Q: The target is a helix-turn-helix transcriptional regulator from Methylopumilus: MDDKHPLLISACEYIEINLHRKIMILELKQHTKCSERTLQLIFKKHLNKSPFQYIEEQRLLKAHELIKQYKQSKKITDIAHEAGFRHLGRFSVKFKKRFGVSASDLAKKDSN

The starting minibinder is: SKKKEYFRMYIYLKIQIQDMIEKLQKFFKKKGKYNKKTIFAIPFIGYILLKGLKEIYIYLLKKAQ

The two are predicted to dock like this:
Amino acid sequence: MDDKHPLLISACEYIEINLHRKIMILELKQHTKCSERTLQLIFKKHLNKSPFQYIEEQRLLKAHELIKQYKQSKKITDIAHEAGFRHLGRFSVKFKKRFGVSASDLAKKDSN
Amino acid sequence: SKKKEYFRMYIYLKIQIQDMIEKLQKFFKKKGKYNKKTIFAIPFIGYILLKGLKEIYIYLLKKAQ
């Protein structure tokens, strides 16, 4: 999918900077100067995702990166919170569904 | 500014890599080949590529300062 649309890139930039905290749709609207409908359409067209599905994917990828970085030196719950998740049960289910392995198994895989 | 242009390029390339990895995973899942051998390999390739991209971006930011 071609994601060169300027408004999409602007929204993704804002999401990257603010990934660690709750992002409200109003913030995206104000930053991009777009309606919520326009944001939904742009994200669906280019990424086949809603804006909040995109945010969740970025948080999952961030958690994956942090697990590879910290391995077993940091608790999984702390890594999930650093990536922007507030609910460990939700994180665990979503992480395993996305990557095919649990966060704890991934942390053990590169312990050597 | 140069920093803003580098960040925009970083975000663009990051999204392209992520989309490619996601499509690969969906392809193997549809073909029934997303098994124990590929479960770690595809996300690991994504991790390596994204890590490399981030290191290049940080290097470029430091040179721009």
């Amino acid at each position: 999918m071609d994601d060169k649309h300027p408004l999409l890139i602007s929204a993704c930039e804002y999401i990257e900077i603010n990934l660690h905290r709750k992002i409200m749709i109003l913030e995206l609207k104000q930053h991009t100067k777009c309606s919520e409908r326009t944001l939904q359409l742009i994200f669906k067209k280019h990424l086949n995702k809603s804006p909040f599905q995109y945010i969740e994917e970025q948080r999952l990828l961030k958690a994956h990166e942090l697990i590879k970085q910290y391995k077993q030196s940091k608790k999984i719950t702390d890594i999930a919170h650093e990536a922007g998740f507030r609910h460990l049960g939700r994180f665990s289910v979503k992480f395993k569904k996305r990557f095919g392995v649990s966060a704890s198994d991934l942390a053990k895989k590169d312990s050597n | 500014s140069k920093k803003k242009e580098y960040f925009r390029m970083y975000i663009y390339l990051k999204i392209q890599i992520q989309d490619m990895i996601e499509k690969l995973q969906k392809f193997f899942k549809k073909k029934g080949k997303y098994n124990k051998k590929t479960i770690f390999a595809i996300p690991f390739i994504g991790y390596i590529l994204l890590k490399g991209l981030k290191e290049i971006y940080i290097y470029l930011l430091k040179k721009a300062q």

A: All structures and binding outcomes here are computed predictions, not measurements.

Q: I11R replaces an isoleucine in the binder's first helix that rests against target C12, E13 and E16. Does this mutant bind less or more avidly than the start?

A: Far less avidly, as predicted. No reliable binding arrangement emerges, suggesting that this spot cannot accommodate a long, charged side chain.

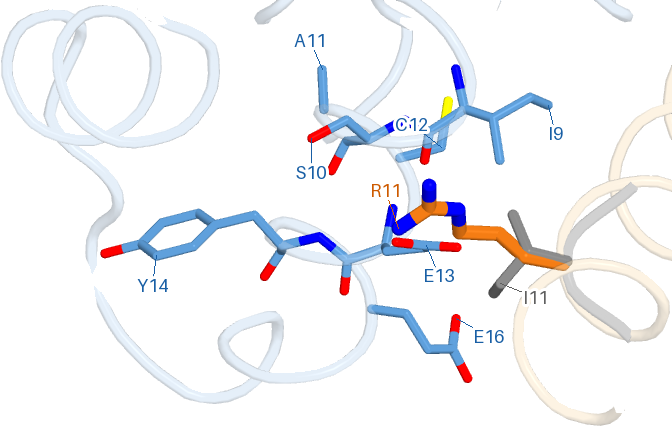
I11R, laid onto the earlier pose near target C12, E13 and E16, with the old side chain gray, the new orange and target residues blue. These views use one predicted model apiece and draw its polar contacts as dashes; the text goes by what most predictions agree on, which may be fewer bonds.

Q: Binder Y10, in the first helix, grazes target E16, while F44, in the second, leans on target K68. With Y10R and F44Q, is binding tightened or loosened?

A: Greatly loosened, by the look of the prediction. The mutant finds no convincing placement, and neither replacement can be blamed alone.

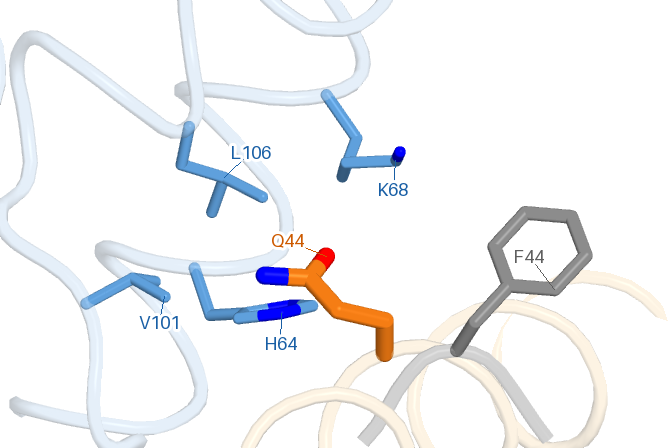
F44Q, laid onto the earlier pose near target H64 and K68.

Q: G46E replaces a second-helix glycine with no lasting target contact. Is it worth pursuing?

A: Yes, it is predicted to bind far better and becomes the working design. E46 forms a salt bridge with target R98 and, along with binder L50, meets target L61. These gains probably outweigh the like charge of nearby target E57 and binder F44's lost contact with target K68.

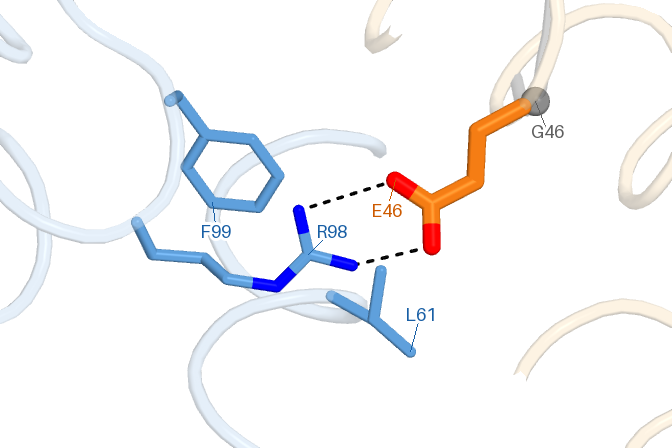
G46E beside target L61, R98 and F99.

Q: Binder F7, in the first helix, lies across target E13, E16 and I17. If F7K were built, would it beat the working design?

A: Probably not; it is expected to fall far short. Lysine reaches target E13 and I17 but not E16, and binder R8 loses its salt bridge to E13. Lysine seems a poor substitute for the ring's broad surface.

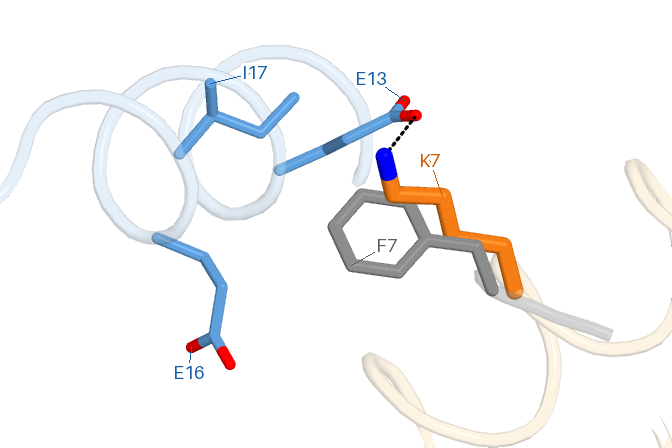
F7K beside target E13, E16 and I17.

Q: I11K replaces the isoleucine against target C12, E13 and E16. Is binding less or more avid?

A: Far less avid in the model, with no dependable placement. As with arginine, the likely trouble is a charge where compact hydrophobic packing is needed, despite the neighboring glutamates.

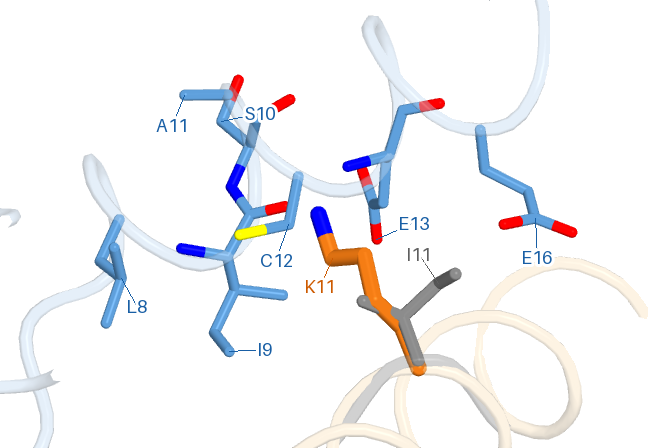
I11K, laid onto the earlier pose near target C12, E13 and E16.

Q: Binder I21, in the first helix, has no consistent target contact. Does I21W tighten or loosen binding?

A: It loosens predicted binding. Tryptophan finds no partner either. Binder I15 gains target L47 and Y54, but binder E46 leaves target L61, so the added bulk may shift how the helices sit.

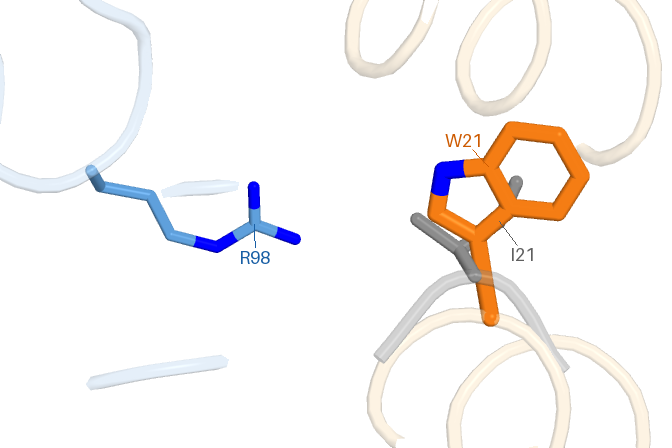
I21W with target R98.

Q: F7L and Y12Q replace first-helix rings: F7 against target E13, E16 and I17, and Y12 against target K4 and I9. Is this mutant worth pursuing?

A: No, it is predicted to bind worse. L7 keeps target E13 and I17, while Q12 meets target H5 and I9. Lost aromatic surface may outweigh contacts gained elsewhere, though the replacements' effects cannot be separated.

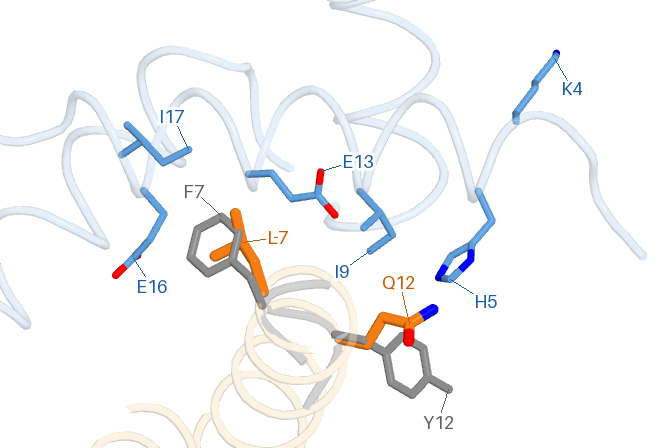
F7L and Y12Q near target K4, H5, I9, E13 and I17.

Q: Binder E22, in the first helix, forms a salt bridge with target K49; I39, in the second, brushes target F99 and G100. Would E22Q with I39R beat the working design?

A: Probably not; they come out about even in the prediction, so neither replacement is kept. Q22 hydrogen-bonds to target K49, perhaps compensating for the bridge, and R39 only skims target K96, F99 and G100.

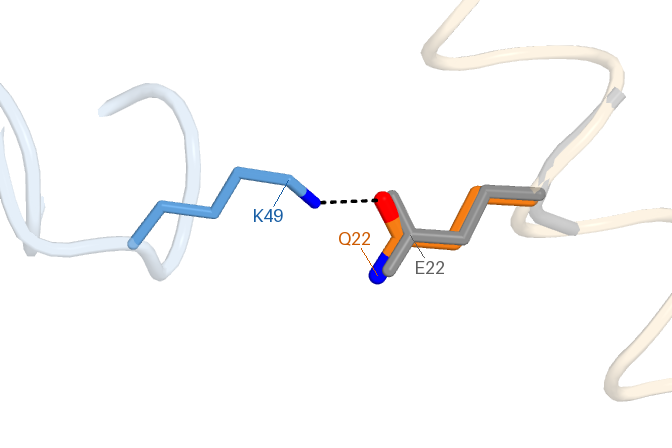
E22Q beside target K49.

Q: F7N replaces the ring covering target E13, E16 and I17. Does it bind less or more avidly?

A: Far less avidly, the model says. Asparagine touches only target E13, with a hydrogen bond, and binder R8 stops packing there. It is probably too small to cover the patch.

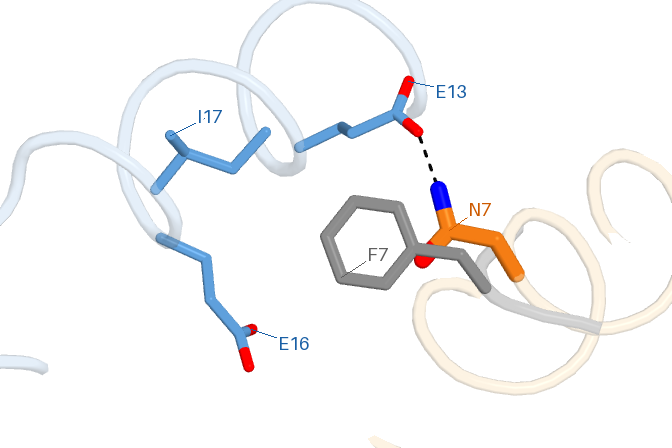
F7N near target E13, E16 and I17.

Q: With Y10Q, replacing the tyrosine that grazes target E16, is binding tightened or loosened?

A: Sharply loosened, as computed. Q10 hydrogen-bonds to target E16 and binder K14 to target Q58, while binder I11 loses target E13. These contacts do not readily explain so large a drop.

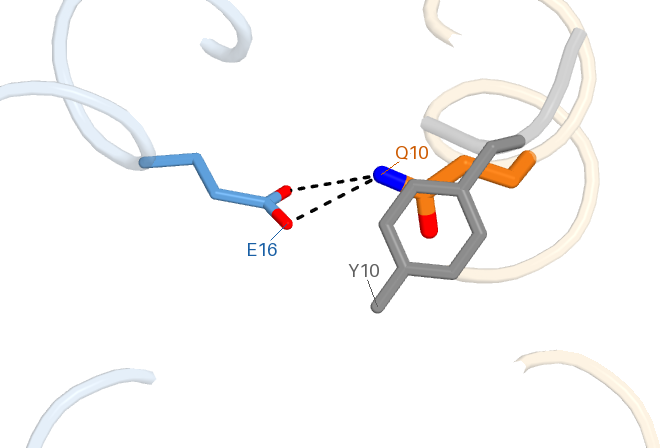
Y10Q beside target E16.

Q: Neither D19, in the binder's first helix, nor F44 now holds a steady target contact. Is D19L with F44E worth pursuing?

A: Yes, predicted binding improves, and both join G46E in the working design. L19 settles against target L47, and E44 forms a salt bridge with target K68, although binder E22 now sits near the like-charged target E57. The hydrophobic match, the charge pairing or both may be responsible.

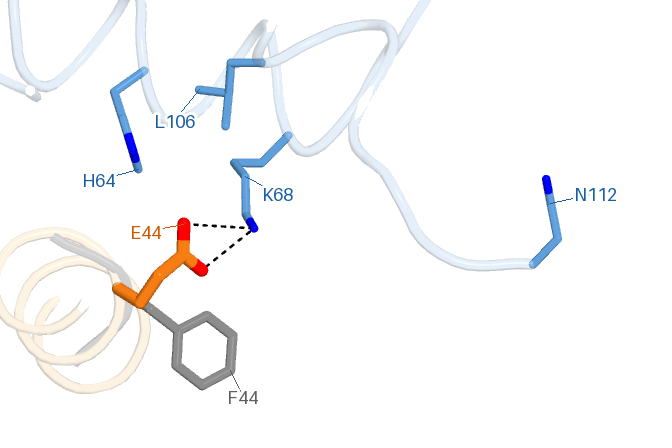
F44E near target H64, K68 and L106.

Q: Binder F7 covers target E13, E16 and I17, and second-helix F40 rests on target G100 and V101. Would F7R with F40R beat the working design?

A: Probably not; they are modelled as about even. R40 keeps target G100, while R7 touches target I17 and forms a salt bridge with E13. That bridge, which lysine does not make, may offset losing the ring.

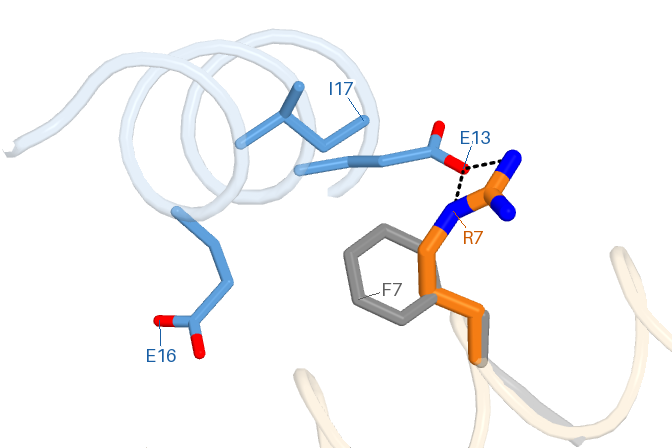
F7R beside target E13, E16 and I17.

Q: F40R and E44L replace the ring on target G100 and V101 and the glutamate paired with target K68. Is binding less or more avid?

A: About equally avid, by prediction. R40 hydrogen-bonds to the backbone of target G100, and L44 hardly reaches K68. The salt bridge appears dispensable, at least in this combination.

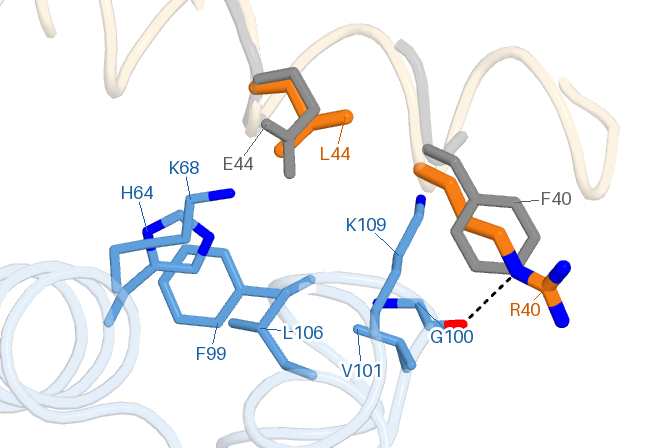
F40R and E44L near target K68, G100 and V101.

Q: Binder F7 spans target E13, E16 and I17; second-helix Y47 lies along target H64, E65 and K68. Do F7Y and Y47R tighten or loosen binding?

A: They loosen it greatly in the model. Y7 misses target E16, and although R47 keeps the tyrosine's neighbors, binder K54 loses its salt bridge to target E65. Either replacement could be the cause.

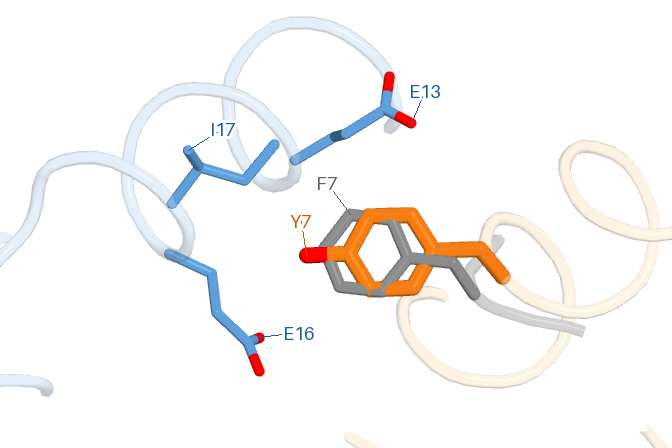
F7Y beside target E13, E16 and I17.

Q: Binder R8, in the first helix, touches target I9 and forms a salt bridge with E13. Is R8N worth pursuing?

A: Not for binding, which is predicted to stay about the same. Asparagine hydrogen-bonds to target E13, and arginine's contacts seem easy to spare.

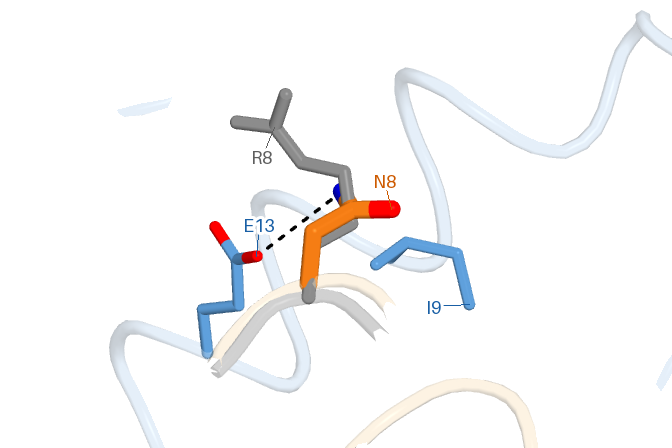
R8N near target I9 and E13.

Q: F7R and F40E replace the rings on target E13, E16 and I17 and on target G100 and V101. Would this mutant beat the working design?

A: Probably not; a rough tie is expected. R7 again bridges to target E13, E40 touches target V101, and binder I11 gains target I9. Alongside F7R, position 40 apparently accepts either charge.

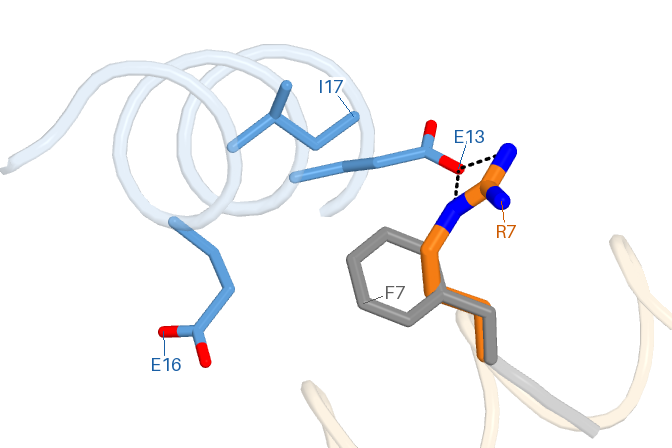
F7R near target E13, E16 and I17.

Q: P43A replaces a second-helix proline that sits against target F99. Does it bind less or more avidly?

A: More avidly, according to the prediction, and it enters the working design. Alanine keeps that contact, and binder I39 settles onto target F99 and G100, though binder K36 nears the like-charged target K96. Removing proline plausibly steadies the helix by restoring a backbone hydrogen bond.

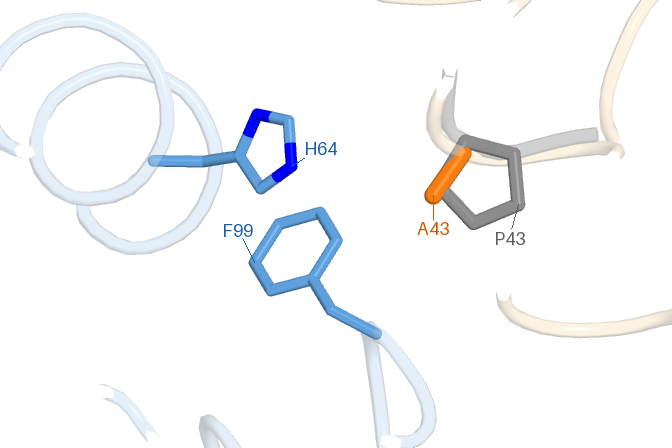
P43A near target H64 and F99.

Q: Binder R8 now lies against target I9 and E13. With R8A, is binding tightened or loosened?

A: Seemingly neither, as modelled, so arginine stays. Position 8 makes a backbone hydrogen bond with target E13, and binder I11 gains target I9, again suggesting that the long side chain adds little.

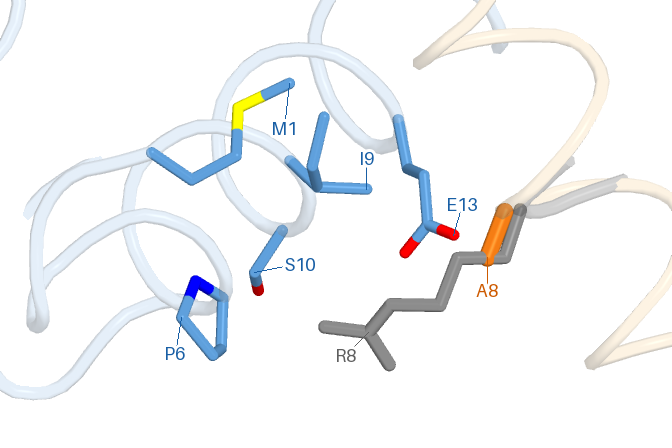
R8A near target I9 and E13.

Q: Which design ranks best overall?

A: The one carrying D19L, P43A, F44E and G46E, predicted to bind far better than the start: SKKKEYFRMYIYLKIQIQLMIEKLQKFFKKKGKYNKKTIFAIAEIEYILLKGLKEIYIYLLKKAQ

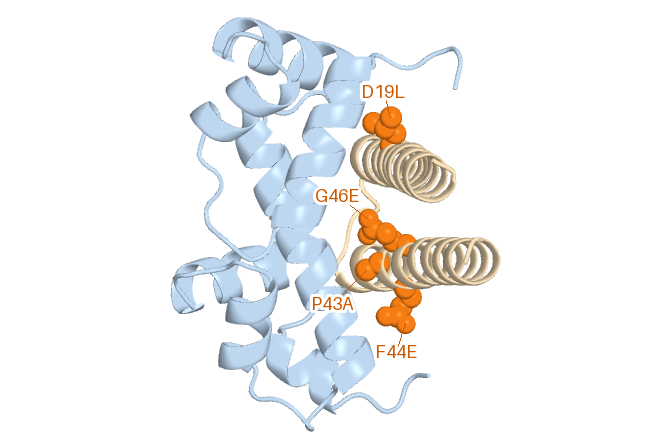
The final complex, with the target pale blue, the binder pale orange and side chains that differ from the start as orange spheres.

Q: What does this target want from a binder?

A: On the binder's first helix, the predictions favor hydrophobic I11 against target C12 and a broad side chain at position 7 over target E13 and I17. Phenylalanine serves there, and arginine holds level in double mutants. They also favor keeping Y10, despite its light contact, and possibly Y12.

On the second helix, they favor glutamate at 46, reaching target R98 and L61, and helix-friendly alanine at 43, against target F99. Leucine at 19 and glutamate at 44 help as a pair, and Y47 seems worth keeping, though it is never replaced alone. Binder positions 8, 22, 39 and 40 appear tolerant.

The predictions disfavor positive charge at binder position 11, lysine or asparagine at 7, glutamine at 10 and bulky tryptophan at 21. Acidic target residues nearby are not reason enough to trade a well-seated hydrophobic side chain for a basic one.